Scientist: The target is PH0883, a SufBD family iron-sulfur cluster assembly protein from Pyrococcus horikoshii. Its sequence is: MLLNGEDGSMTIKINHVKEYEALVEIYKKEGLDTSLFGNRIAAIIISGDKIIGLNSVPGVKIRGEEVENGVKADIEIADNVKLPFPIHLCTGYLRSEGYQKVIFNIKIGKNSIVKFTSHCIFPYAKDFSHEALTSIKVGENSWVSYEDEHIHGEGVRMISKTEIELNKNARYTGKFSLTKHRAKELKLEMIANLGERSVLELESKVKAVKDDSVEVREVAYLKGAYSRANLKSTVIAFDEARANVVNEAYGFGDYAKGHVECHEIVKGNADVQTVPLLRVKNDKAELTHEASIGRINEAQLMQLMAKGLTDEEATELIIRGLLGEY

The starting binder is a nanobody: EVQLVESGGGLVQPGGSLTLSCAASGFTFSSYALGWYRQAPGKKRELVAGITSGGSTVYMDSVKGRFTISRDNAKNSVYLQMNSLRAEDTAVYYCAAKLWYRKSWDYWGQGTLVTVSS

Predicted structure:
């Protein structure tokens, strides 16, 4: 137990101090932001089926329930809340084998601006299954960003399902990243319903290696007039990895505008399939799609190695070039 | 039982020529990229020349125009023709092979010494 609120500004509850400290050390070693464990950060910190840290701030109510093999959490942001710091969602599993299920129900009120930073921390996993169910409801005129970066061991099987509802004028920006650690087996599904004048931006980036199997499905229902969606998926696949990406956009609202973007980089014998599914249901809606497939060229790789780069350095440089990331 | 065996090294005068050979066994040679590395005393090992599985060649800047790498898939062999040799080319030369998409070279030879000295 590191800290309790003293002057009524914030209350923090920390259980299992050694396990909490182990998570902080993993963030430090992996270059994640350790300030997310600060007293002014609304947070829920999960390890296995236990809530080991819980902090609420004015305008943010977090309630958690420990359930068999996991945690169910309800997160409610009031109307007219504009947070200066992110809300921290930490989901840890520090054993090598087992199963964890986490359920997040997130409701954002009207006229609010909030950021979520989410991390799944499974560094020692060798035979571990993780199931995540997330429901996010965004009230009128609210702006939500949600960044999710994962730390995995070599044997994680993950299924993540997220449903997003955007009310009038709501905006949601979501980012998922699993590129520095082993994907192994990943099924990611995100389904969003867009109200009038709402804006959705989703970006996912996954690296698959060895015999990894990756499935990504992102769906946008542009129901409201003037709704807009941009879905971007980037898959980097090496060795004998397999990836299947399905991006769907459905244009129902007057002047709805959707864009689906898929980028693939292949090295070796990896097999990546992308399937855009665009359905215009309103003659005033506009849906577009862009795809790019880059293969790492053997001669280009060796040319860079002859200039003194290692295989890894040369590969990374080529990938950055293909993605336009400098 | 993979083997890469270099031959052809020796003492040569500046401006002279040598041909290095590397005989391979124990793997499907035609599927591999081949390379010649060298390491001089007190220096890091560096890729001198490479040849892809499809026959495209690459060279470090200091040997372009003087060295030529080639491969003979029927004989499971890779060669380095070294012309216009200079004192700074003195090193142990190593043959190496990899499936091009792997992070590291899968196989290495024992090395053959090339000395360029008057």
């Amino acid at each position: 137990m590191l800290l309790n609120g003293e002057d009524g500004s914030m209350t923090i509850k920390i259980n299992h101090v050694k396990e909490y400290e182990a998570l902080v050390e993993i963030y430090k070693k992996e270059g994640l932001d350790t300030s997310l464990f600060g007293n002014r950060i609304a947070a829920i910190i999960i390890s296995g089926d236990k809530i080991i840290g819980l902090n609420s701030v004015p305008g943010v109510k977090i309630r958690g329930e420990e359930v068999e093999n996991g945690v169910k959490a309800d997160i409610e942001i009031a109307d007219n809340v504009k947070l200066p710091f992110p809300i921290h969602l930490c989901t840890g599993y520090l054993r090598s084998e087992g199963y964890q299920k986490v359920i997040f129900n997130i409701k954002i009120g009207k006229n609010s601006i909030v950021k979520f930073t989410s991390h799944c921390i499974f560094p020692y996993a060798k035979d571990f299954s993780h199931e995540a169910l997330t429901s996010i409801k965004v009230g009128e005129n609210s702006w939500v960003s949600y960044e999710d970066e994962h730390i995995h061991g070599e044997g994680v099987r993950m299924i993540s399902k997220t449903e997003i509802e955007l009310n009038k004028n709501a905006r949601y920006t979501g980012k998922f990243s699993l590129t520095k650690h082993r994907a192994k087996e990943l099924k990611l599904e995100m389904i969003a319903n867009l109200g009038e004048r709402s804006v959705l931006e989703l970006e996912s980036k996954v690296k698959a290696v060895k015999d990894d199997s990756v499935e990504v499905r992102e769906v946008a229902y542009l129901k409201g007039a003037y709704s807009r969606a941009n879905l971007k998926s980037t898959v980097i696949a090496f060795d004998e990895a397999r990836a299947n990406v399905v991006n769907e956009a459905y244009g129902f609202g007057d002047y709805a505008k959707g864009h689906v973007e898929c980028h693939e980089i292949v090295k070796g014998n990896a097999d990546v399939q992308t399937v855009p599914l665009l359905r215009v249901k309103n003659d005033k809606a506009e849906l577009t799609h862009e795809a790019s497939i880059g293969r790492i060229n053997e001669a280009q790789l060796m040319q860079l190695m002859a200039k003194g780069l290692t295989d890894e350095e040369a590969t990374e440089l080529i990938i950055r070039g293909l993605l336009g990331e400098y | 039982e993979v083997q890469l065996v270099e031959s052809g090294g020796g003492l040569v005068q500046p401006g002279g020529s040598l041909t290095l050979s590397c005989a391979a066994s124990g793997f499907t040679f035609s599927s591999y990229a081949l390379g010649w590395y060298r390491q001089a005393p007190g220096k890091k090992r560096e890729l001198v020349a490479g040849i892809t599985s499809g026959g495209s060649t690459v060279y470090m800047d200091s040997v372009k125009g003087r060295f030529t790498i080639s491969r003979d898939n029927a004989k499971n062999s890779v060669y380095l023709q070294m012309n216009s040799l200079r004192a700074e080319d003195t090193a142990v030369y190593y043959c190496a092979a990899k499936l091009w998409y792997r992070k590291s070279w899968d196989y290495w030879g024992q090395g053959t010494l090339v000395t360029v000295s008057s």

Where does it sit?

Colleague: On a mostly helical stretch of the target, from I296 to E312, and on nearby D239, E240 and K267 to N269. Numbering is sequential along each chain, with no antibody scheme. All structures and outcomes here are computed, not measured.

Scientist: What does S56->R + K103->G do to the interaction? In the binder, CDR2's S56 grazes target A299, and CDR3's K103 forms a salt bridge with target E312.

Colleague: It is predicted to loosen slightly, so the start remains the reference, our best design so far. R56 rests against A299, but G103 only brushes target D311. Losing the E312 bridge, and another between binder D61 and target K307, may explain it.

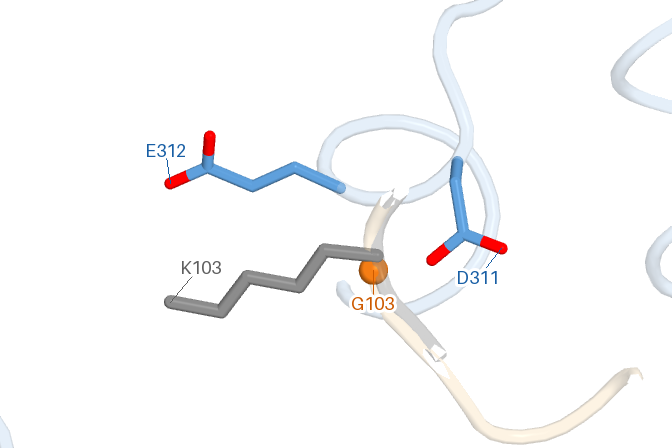
K103->G near target D311 and E312, with the old side chain gray, the new orange and target residues blue. Dashes in these pictures mark polar contacts in a single prediction; the description keeps to bonds found in a majority of the models.

Scientist: Does S56->T + W100->F + K103->G make a better or worse binder? W100, in CDR3, lies against target K267, I296, E298 and L301.

Colleague: A worse one, by prediction. T56 meets A299, but F100 keeps only E298, the E312 bridge goes, and binder Y101 loses its backbone hydrogen bond to K267. The smaller ring probably covers this patch less well, though its effect isn't isolated.

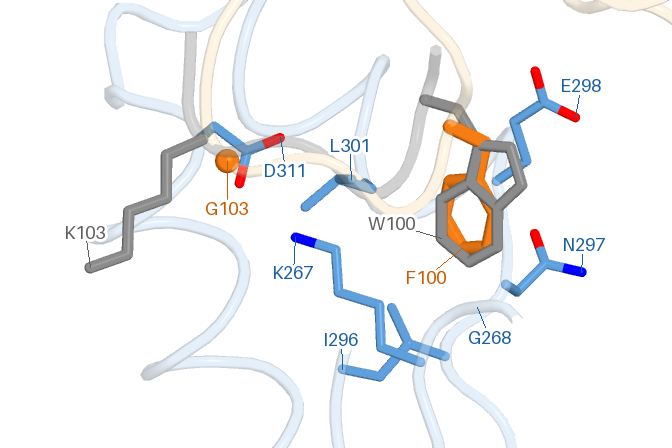
W100->F + K103->G with target K267, I296, E298, L301 and D311.

Scientist: Is the S53->R + S104->G variant predicted to bind more weakly or more strongly? S53, in CDR2, hydrogen-bonds to target E298 through backbone and side chain; S104, in CDR3, has no lasting contact.

Colleague: More strongly, the predictions say, and this becomes the reference. R53 keeps the backbone bond, lies along E298 and pairs with its charge, while G104's backbone bonds to target D311, perhaps helped by glycine's flexibility. Together these seem to outweigh losing the D61 bridge and W100's contact with L301.

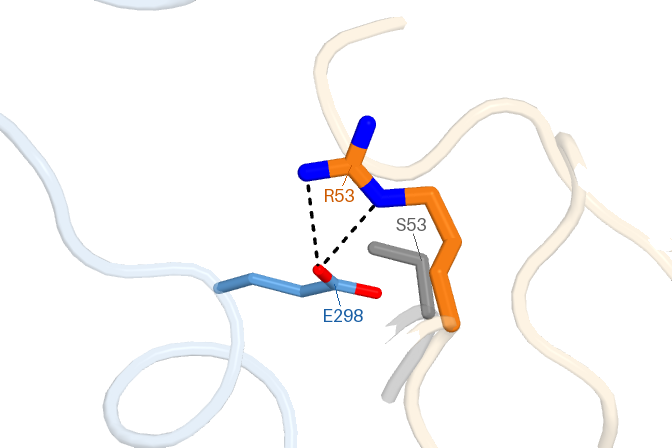
S53->R beside target E298.

Scientist: What's your verdict on S31->K + A33->T + S56->Y + K103->P? In CDR1, S31 has no stable partner and A33 skims target E298. S56 grazes A299, and K103 bridges to E312.

Colleague: Neither help nor hindrance to predicted binding, so the reference stays. T33 hydrogen-bonds to E298 and touches target M302; Y56 contacts A299 and bonds to target Q303. P103 meets E312 without a charge, and Y101 loses its K267 bond, so gains and losses may cancel.

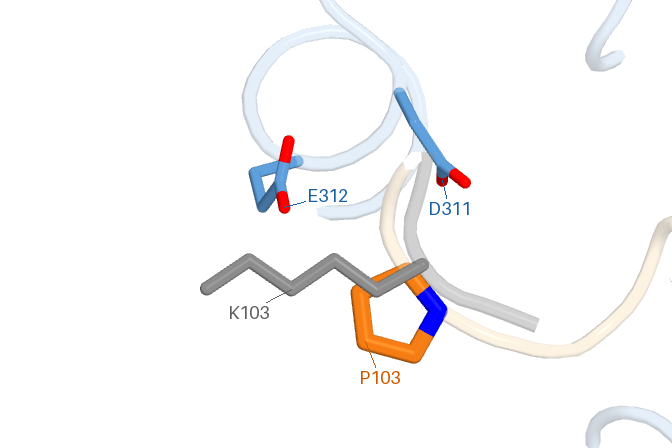
K103->P near target D311 and E312.

Scientist: How does R53->S + K103->G + G104->S affect the interaction? Those binder residues hold target E298, E312 and D311, respectively.

Colleague: It loosens in the model. S53 still hydrogen-bonds to E298, but two salt bridges and the backbone bond to D311 vanish, plausibly weakening the hold on all three acidic residues.

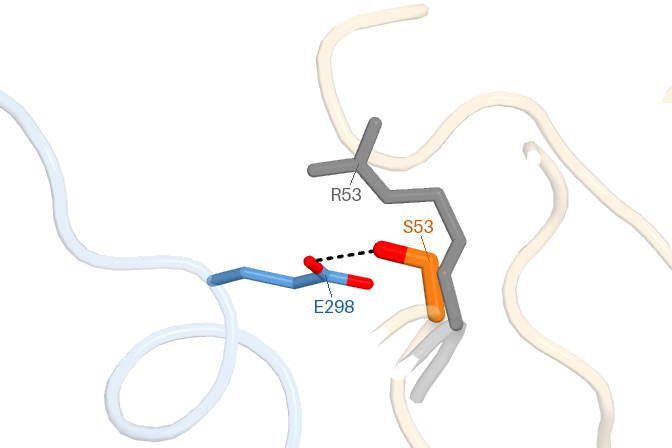
R53->S beside target E298.

Scientist: Is R53->S + S56->T + K103->P better or worse? R53 and K103 pair with target E298 and E312, while S56 just reaches A299.

Colleague: Worse, as computed. T56 and P103 sit against A299 and E312, but both salt bridges go, along with Y101's K267 bond and its contact with target D239. G104 remains in this trial and apparently cannot compensate.

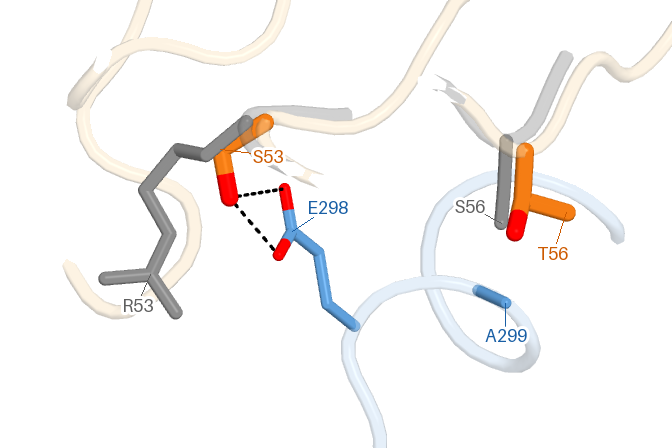
R53->S + S56->T with target E298 and A299.

Scientist: Would the S31->K + A33->T + K64->E variant be expected to bind more weakly or more strongly? A33 skims target E298; neither S31 nor framework K64 has a steady partner.

Colleague: Predicted binding is roughly equal, and the reference stands. T33 again engages E298 and M302, while K31 and E64 make no lasting contact. Binder D61 and R102 gain bridges to target K307 and D239, possibly offset by Y101 losing its D239 contact and K267 bond.

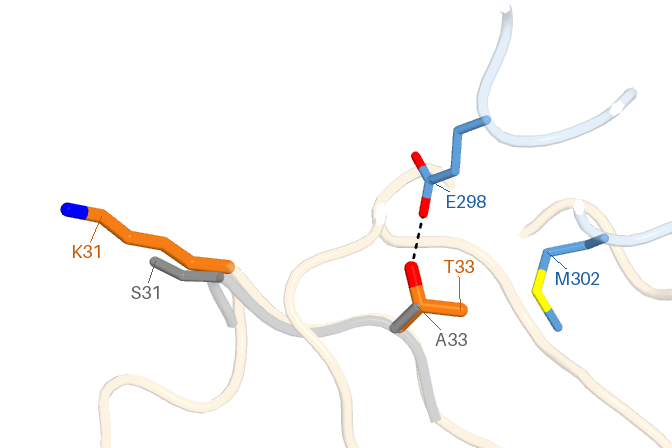
A33->T + S31->K with target E298 and M302.

Scientist: Is A33->T + S56->T + R102->K a help or a hindrance? The old residues only brush the target: A33 at E298, S56 at A299, and CDR3's R102 at D239 and D311.

Colleague: A slight predicted help, and all three changes enter the reference. T33 bonds to E298 and touches M302, T56 meets A299, and K102 bridges to D239 and E240. The D61 bridge returns, while Y101's K267 bond goes. Threonine's hydroxyl and methyl may suit this partly polar, partly greasy helix.

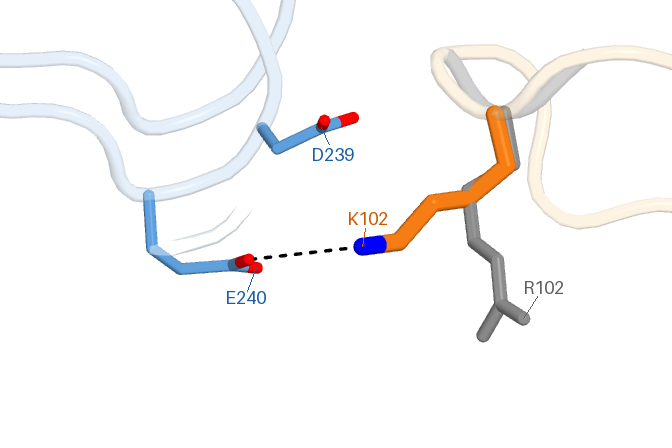
R102->K beside target D239 and E240.

Scientist: What does R53->S + K102->R + K103->P do to the interaction? All three form salt bridges: R53 to target E298, K102 to D239 and E240, and K103 to E312.

Colleague: It is expected to loosen. S53 keeps hydrogen bonds to E298, R102 merely grazes D311, and P103 leans on E312. Losing all those charge pairs together is the likely cost.

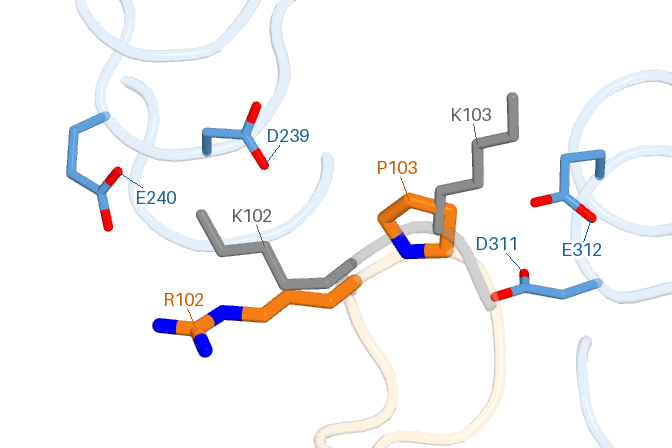
K102->R + K103->P with target D239, E240, D311 and E312.

Scientist: Does K64->E + K102->R + K103->P give a better or worse binder? K64 sits near the like charge of target K307, and the other two lysines hold their bridges.

Colleague: Slightly worse in the predictions. E64 removes the like-charge pairing but finds no partner, and the bridges from 102 and 103 disappear. Keeping R53 may be why this loss is milder than in the previous trial.

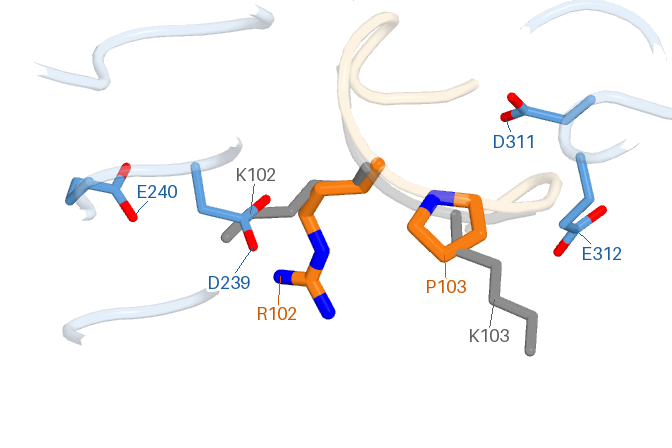
K102->R + K103->P near target D239, E240, D311 and E312.

Scientist: Is S31->K + K103->P predicted to be weaker or stronger than the reference? S31 has no regular contact, and K103 pairs with target E312.

Colleague: Weaker, as modelled. K31 finds no partner, and P103 touches E312 without the bridge. Binder T56, D61 and Y101 also lose links to target A299, K307 and E240, respectively, so the cost may be spread across the interface.

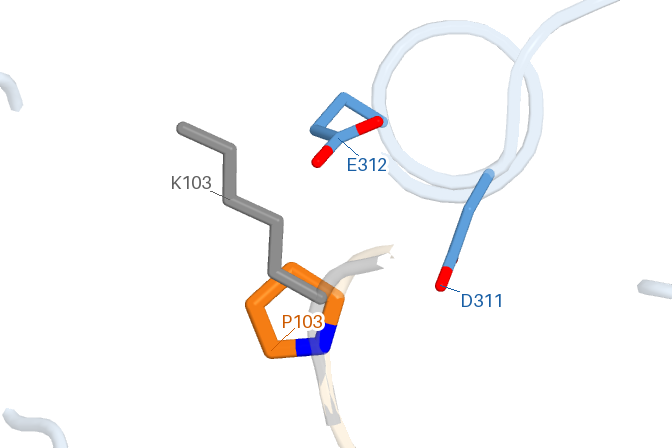
K103->P beside target D311 and E312.

Scientist: What's your verdict on K102->R alone? That lysine bridges to target D239 and E240.

Colleague: Neither help nor hindrance is predicted, so K102 stays. R102 only skims D239, E240 and D311, and the D61 bridge goes too. Those bridges therefore seem to add little, suggesting that the earlier slight gain owed more to the threonines.

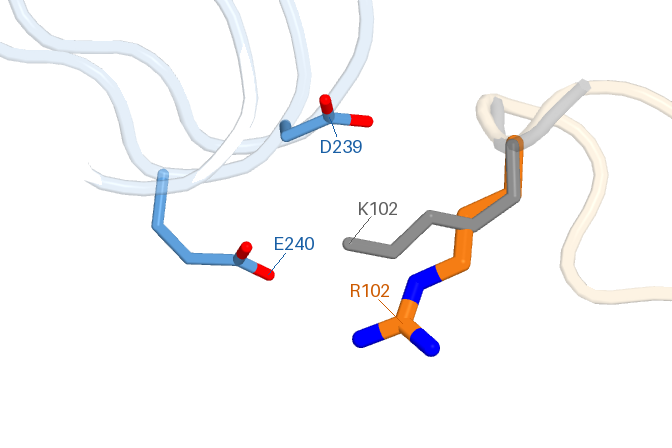
K102->R beside target D239 and E240.

Scientist: How does L99->I + K102->R affect the interaction? L99, in CDR3, has no steady target contact, and K102 has the same two bridges.

Colleague: The modelled interaction holds, and the reference is unchanged. I99 stays out of contact, R102 bridges to E240, and binder W100 and Y101 reach target N297 and N269. Either positive side chain seems acceptable at 102.

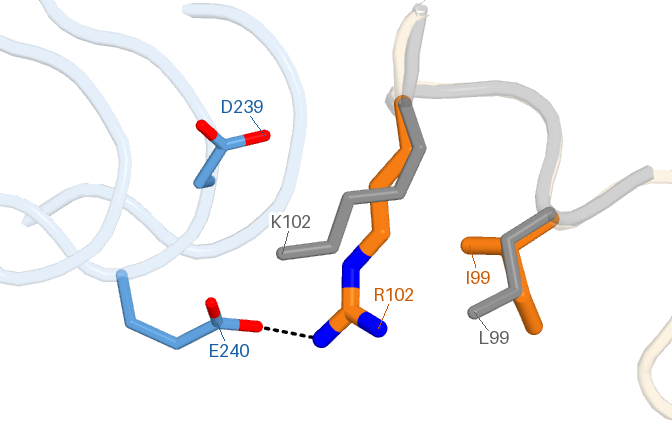
K102->R + L99->I with target D239 and E240.

Scientist: Is L99->I + K103->P better or worse? L99 has no target partner, while K103 bridges to target E312.

Colleague: Slightly better by prediction, making it the reference. I99 has no lasting contact, P103 only brushes D311 and E312, and W100 gains N297. These contacts don't readily explain the gain. Branched isoleucine and rigid proline might shape the loop together.

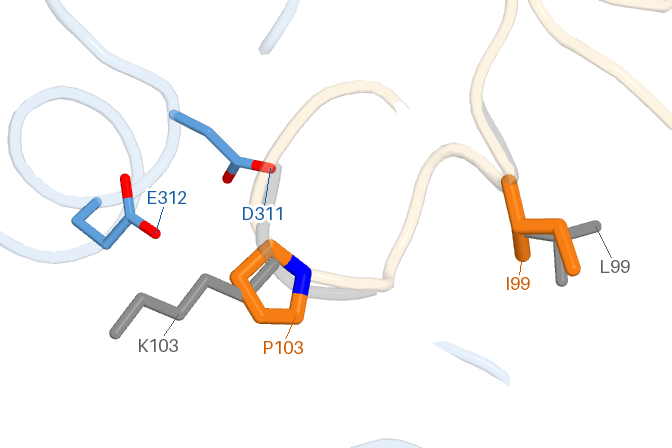
K103->P + L99->I with target D311 and E312.

Scientist: Which design is best overall?

Colleague: That one, carrying A33->T + S53->R + S56->T + L99->I + R102->K + K103->P + S104->G. It is predicted to bind far better than the start, with moderate confidence in the modelled interface. Its sequence is: EVQLVESGGGLVQPGGSLTLSCAASGFTFSSYTLGWYRQAPGKKRELVAGITRGGTTVYMDSVKGRFTISRDNAKNSVYLQMNSLRAEDTAVYYCAAKIWYKPGWDYWGQGTLVTVSS

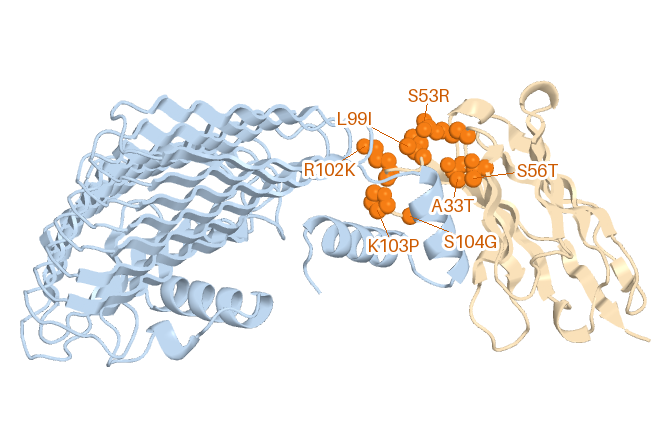
The final complex, with the target pale blue, the binder pale orange and side chains that differ from the start as orange spheres.

Scientist: So what does this target want from a binder?

Colleague: The predictions favor arginine at binder position 53 against target E298, with glycine at 104 offering its backbone to D311, though neither change is tested alone. Threonines at 33 and 56 may add a little along the helix. Binder L47, V58 and W105 provide hydrophobic cover for target M302, M305 and A306, K98 pairs with D311, and Y101 lies over K267 and G268, but these five are never varied.

The predictions also favor keeping the large ring of W100, and accept lysine or arginine at 102. They argue against serine at 53, phenylalanine at 100 and glycine at 103, each judged alongside other changes. Proline at 103 depends on context, coming out ahead only with isoleucine at 99, and new charges at 31 or 64 show no clear benefit.